# Editing a minibinder against 60S ribosomal protein L33-A

The target is 60S ribosomal protein L33-A: MGSTRLYSKGRVLGHKRAKRNTRPNTSLIQIEGVTTKEDAQFYLGKRVAYVYKAKREVQGSKVRVIWGRVTRPHGNSGVVKSKFRSNLPPRAFGESVRVMLYPSTV

The starting minibinder has 65 residues: EDVEPLDDEENAMLDVLLQQAMERELRLAEEAGLPGSDETQDAILRGATAQLARRFLAAIAKREQ

All structures and binding effects here are computed predictions, and experiments could show something different.

## A48I

What does A48I do to binding?

Prediction: It strengthens binding greatly.

In the binder's second helix, A48 makes no lasting contact with the target. Isoleucine reaches farther and rests against target W67. Covering that aromatic surface with a branched hydrophobic side chain probably explains the gain, although nearby contacts also shift. This mutant becomes the current lead.

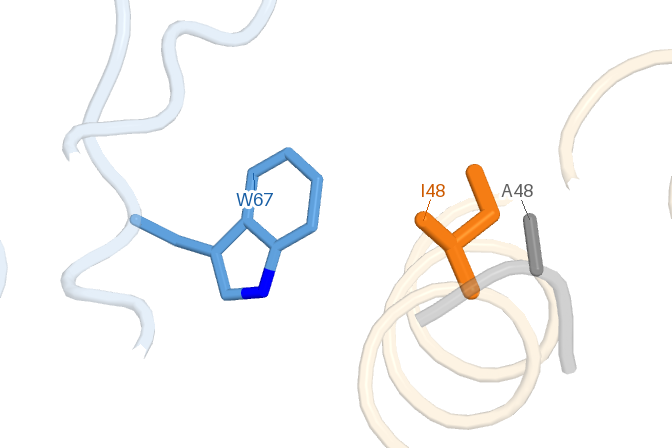
A48I beside target W67, with the old side chain in gray, the new one in orange and the target residue in blue. Throughout, dashed lines are the polar contacts of just the one model drawn; only those that persist from model to model count as bonds in the text.

## L18K

Would L18K make the binder better?

Prediction: Probably not; it looks far worse than the current lead.

L18, in the binder's first helix, nestles against target Y7, R98 and M100. The lysine mutant cannot be placed reliably on the target, so its contacts are unknown. A positive charge is plausibly unwelcome in this largely nonpolar spot beside an arginine.

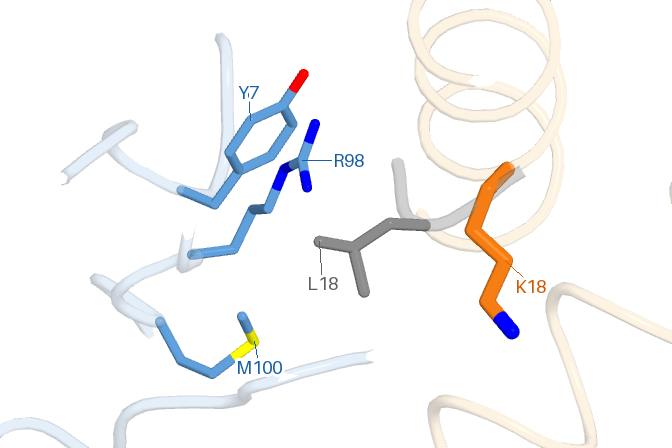
L18K laid onto the earlier design's pose, with target Y7, R98 and M100.

## F56L

In which direction does F56L shift affinity for the target?

Prediction: Upward; affinity likely rises.

F56, in the binder's second helix, touches target V51 and V63, while leucine touches only V63. Elsewhere, binder Q41 gains a hydrogen bond to target R47. The smaller side chain may fit more comfortably, but the contacts do not clearly explain the improvement. The current lead is now A48I/F56L.

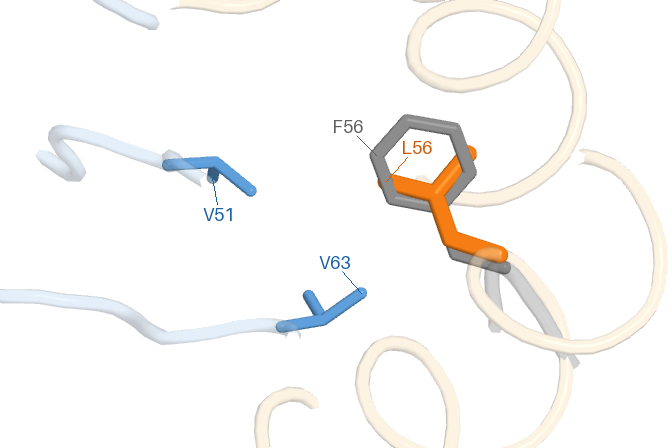
F56L with target V51 and V63.

## L45F

Would the L45F mutant bind better or worse than the current lead?

Prediction: Worse than the current lead.

L45, in the binder's second helix, lies against target R47 and W67. Phenylalanine keeps those partners and adds target M100 and P103, but binder Q41 loses its hydrogen bond to target R47. The ring may crowd its neighbours, so touching more of the target need not mean fitting better.

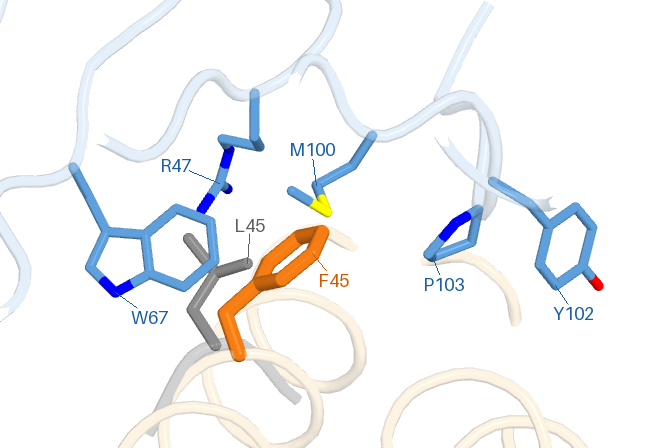
L45F among target R47, W67, M100, Y102 and P103.

## D38W

Is D38W an upgrade?

Prediction: No, a large downgrade.

D38, in the binder's second helix, only grazes target R47 and R69. Tryptophan leans on R47, while binder L26 and I44 lose contact with target P103. Removing a negative charge near these arginines probably costs attraction, and the bulky ring may also unsettle nearby packing.

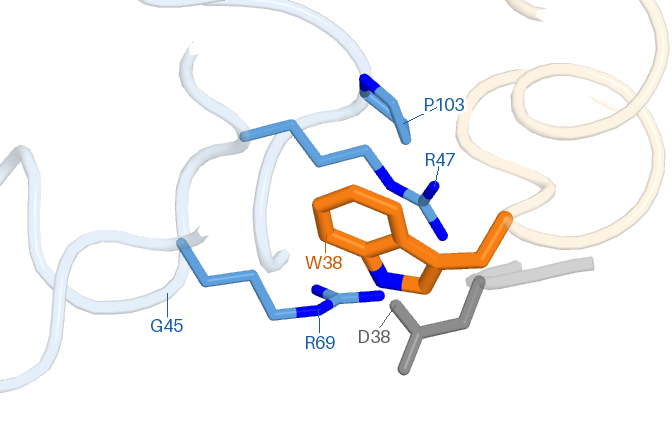
D38W with target R47, R69 and P103, the old binder laid onto the new pose.

## L6D

Is a colleague right to think that the L6D mutant binds more poorly than the current lead?

Prediction: Yes, it is expected to bind much more poorly.

The binder's L6 sits in its opening loop, against target V51, Y52 and K53. Aspartate gives up that packing and puts a negative charge near target E95. Binder E10 also stops packing against target K53, and binder N11 loses a hydrogen bond to target R98. The leucine appears to be a hydrophobic anchor for this region.

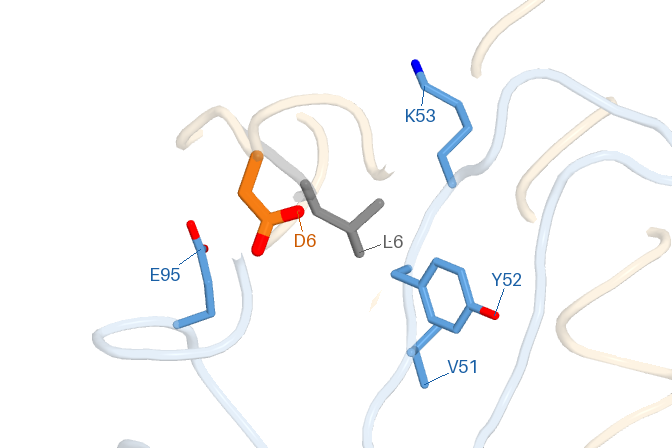
L6D with target V51, Y52, K53 and E95.

## L18A

What does L18A do to binding?

Prediction: It weakens binding sharply.

Alanine is too short to maintain leucine's contacts with target Y7, R98 and M100. New contacts elsewhere, including binder M22 against target Y102, do not compensate. With lysine also faring badly, position 18 seems to need both bulk and nonpolar character.

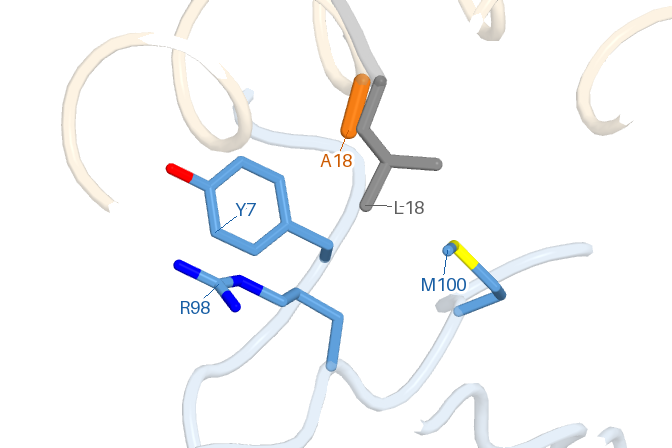
L18A with target Y7, R98 and M100.

## Q19D

Would Q19D improve the binder?

Prediction: Probably not; it looks worse.

From the binder's first helix, Q19 hydrogen-bonds to the backbone of target T4 and L6 and lies against target R5 and L6. Aspartate keeps the bond to L6, loses the one to T4, and packs against target R5 and Y7. Glutamine's longer reach and ability to donate hydrogen bonds probably suit this target loop better.

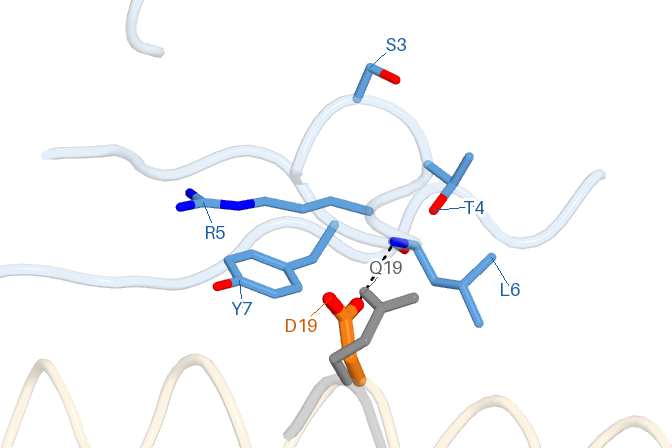
Q19D alongside target T4, R5, L6 and Y7.

## V3P

Which way does V3P move affinity?

Prediction: Neither way; affinity is likely unchanged.

V3, in the binder's opening loop, touches target Y52, P89 and R91, and its backbone hydrogen-bonds to R91. Proline preserves all of this except the packing against R91. Either compact nonpolar residue seems adequate, and the current lead keeps valine.

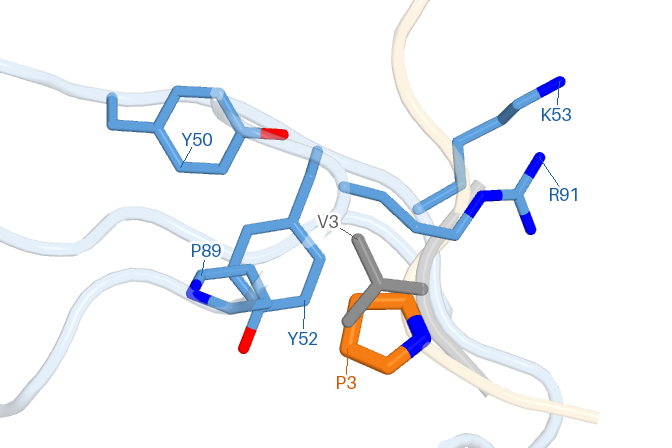
V3P with target Y52, P89 and R91.

## N11H

Would the N11H mutant bind better or worse than the current lead?

Prediction: Neither; about the same.

N11, in the binder's first helix, hydrogen-bonds to target R98 through both backbone and side chain. Histidine, whose ring can also accept a hydrogen bond, reproduces that arrangement. The edit is not carried forward.

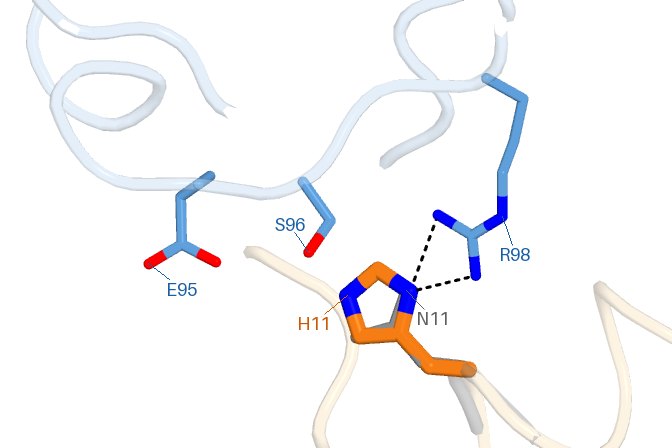
N11H near target E95, S96 and R98.

## L45D

Is L45D an upgrade?

Prediction: No, more of a sidegrade.

Like leucine, aspartate touches target W67, but it replaces packing against target R47 with a salt bridge and adds a hydrogen bond to target Y102. Meanwhile, binder Q41 and I44 lose contact with target P103. The polar gains may simply balance the lost packing. Leucine stays.

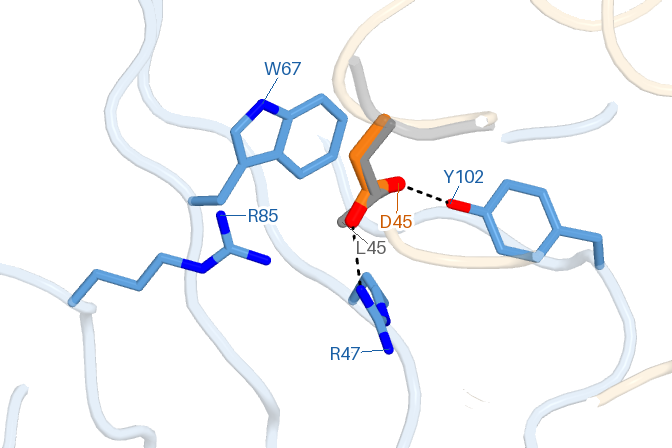
L45D with target R47, W67, R85 and Y102.

## L57G

Is it true, as a colleague suspects, that the L57G mutant binds more poorly than the current lead?

Prediction: No, it is expected to bind more strongly.

L57, late in the binder's second helix, rests on target S61, whereas glycine only brushes target S61 and V63. Binder E64 gains a salt bridge with target K62, and binder R63 no longer sits near the like charge of target K53. Glycine usually destabilizes helices, but here it may let the helix end settle into better charge pairing. The current lead becomes A48I/F56L/L57G.

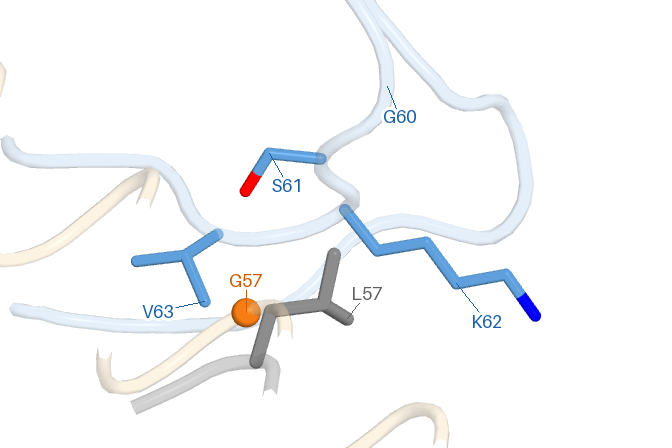
L57G beside target G60, S61, K62 and V63.

## D15L

What does D15L do to binding?

Prediction: It weakens binding.

D15, in the binder's first helix, forms salt bridges with target K9 and R98 and a side-chain hydrogen bond to target Y7. Leucine retains only the packing and backbone hydrogen bond with Y7. This positively charged patch appears to favor a carboxylate over a hydrophobic group of similar shape.

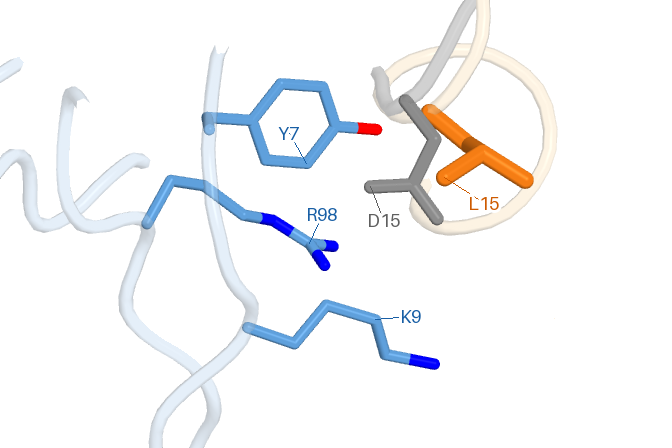
D15L with target Y7, K9 and R98.

## L45Y

Would L45Y make the binder better?

Prediction: Probably not; it looks worse.

Tyrosine keeps leucine's contacts with target R47 and W67, reaches target M100, and hydrogen-bonds to the backbone of target Y102. However, salt bridges disappear between binder D38 and target R47, and between binder D42 and target R85. As with phenylalanine, an aromatic ring here seems to disturb the surrounding polar contacts.

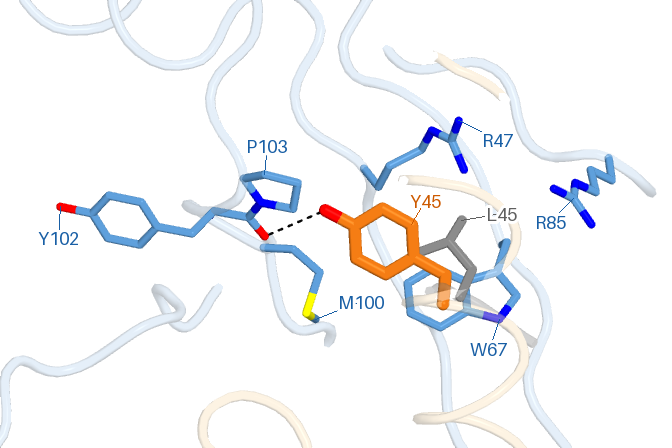
L45Y among target R47, W67, R85, M100 and Y102.

## N11I

In which direction does N11I shift affinity?

Prediction: Neither direction; affinity likely holds steady.

Isoleucine loses asparagine's hydrogen bonds to target R98 and only skims target S96 and R98. Binder L14 also loses contact with R98, and binder D15 loses its salt bridge to target K9. The contacts do not explain why this costs so little, but the bonds at position 11 seem dispensable. The current lead is unchanged.

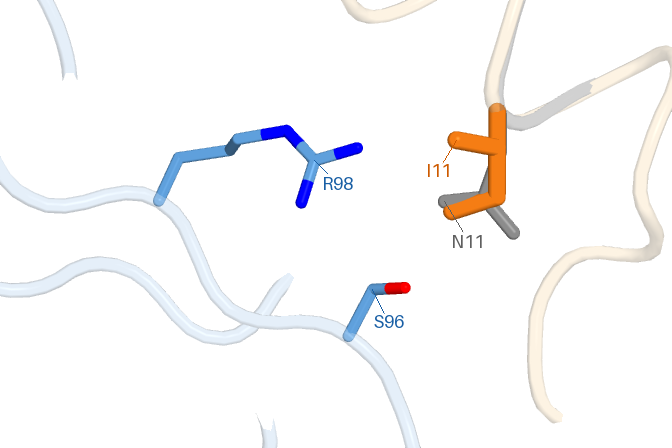
N11I with target S96 and R98.

## N11W

Would the N11W mutant bind better or worse than the current lead?

Prediction: It is expected to bind worse.

Tryptophan trades the hydrogen bonds to target R98 for packing against target S96 and R98. Binder L14 and D15 lose the same contacts as in N11I, so those losses alone cannot explain the drop. The likelier cause is size, since the smaller histidine and isoleucine are both tolerated.

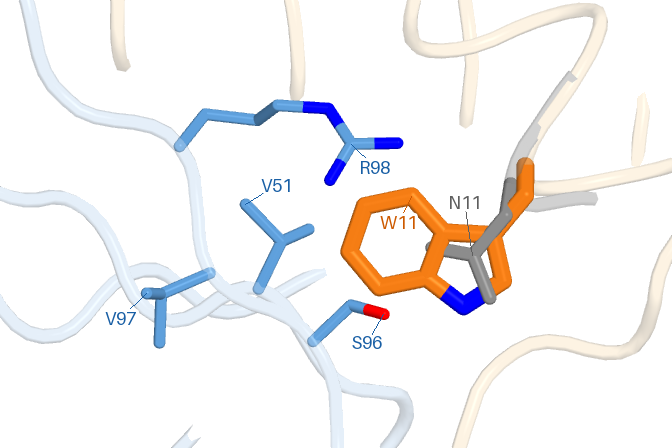
N11W near target V51, S96, V97 and R98.

## Q41M

Is Q41M an upgrade?

Prediction: No, it amounts to a sidegrade.

Q41, in the binder's second helix, touches target R47 and P103 and hydrogen-bonds to R47. Methionine keeps the packing without the bond, while binder L26 and I44 lose contact with target P103. Filling this space may matter more than the hydrogen bond does. Glutamine stays.

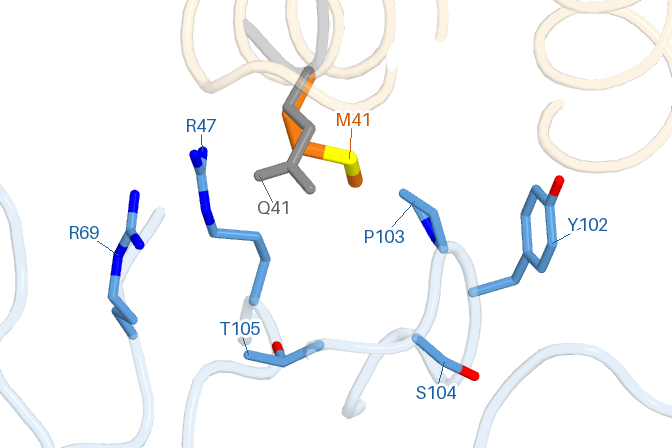
Q41M with target R47, R69, Y102 and P103.

## Q41E

A colleague thinks the Q41E mutant binds more poorly than the current lead. Is that so?

Prediction: No, modelled binding is comparable.

Glutamate keeps glutamine's packing against target R47 and P103 and forms salt bridges with target R47 and R69. Binder D38, however, loses its own bridge to R47. The neighbouring acids may compete for that arginine, leaving no net benefit, and the edit is not kept.

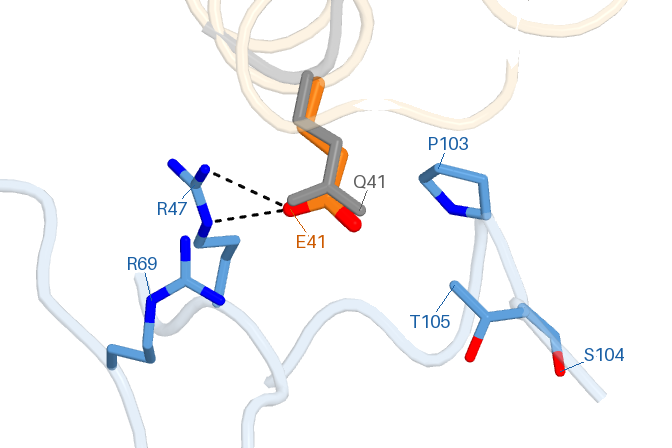
Q41E with target R47, R69 and P103.

## A48I/F56L/L57G

The best design in this series is A48I/F56L/L57G, which is predicted to bind far better than the starting design, with a confidently modelled interface.

Its sequence is: EDVEPLDDEENAMLDVLLQQAMERELRLAEEAGLPGSDETQDAILRGITAQLARRLGAAIAKREQ

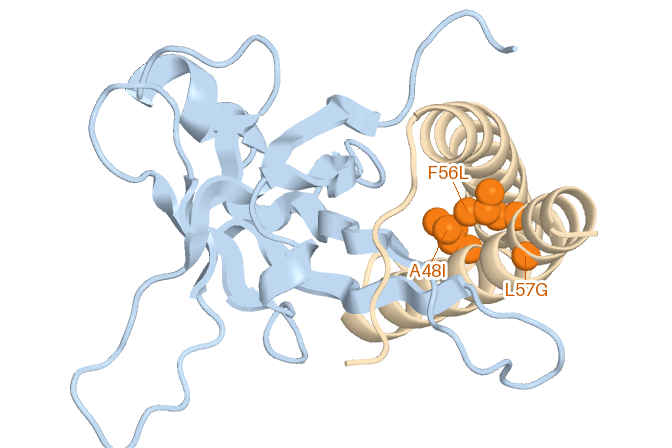
The whole final complex, with the target in pale blue, the binder in pale orange and the side chains that differ from the start as orange spheres.

## What this target wants from a binder

The predictions favor substantial aliphatic side chains at three binder positions: L6 against target V51, Y52 and K53; L18 against target Y7 and R98; and I48 against target W67. Aspartate at 6, lysine or alanine at 18, and alanine at 48 all give much weaker predicted binding.

Around these anchors, the predictions favor matched polar groups. Binder D15 pairs with target K9 and R98, binder D38 faces target R47 and R69, and binder Q19 reaches the backbone of target T4 and L6. Replacing either acid with the hydrophobic residue tried, or Q19 with aspartate, lowers predicted binding. Near the binder's C-terminus, the smaller L56 and G57 are preferred to phenylalanine and leucine.

Other binder positions are more forgiving: 3 accepts proline, 11 accepts histidine or isoleucine, 41 accepts methionine or glutamate, and 45 accepts aspartate. The predictions argue against large aromatic residues at 11, 38 and 45, where each one tried adds packing of its own while contacts elsewhere are lost.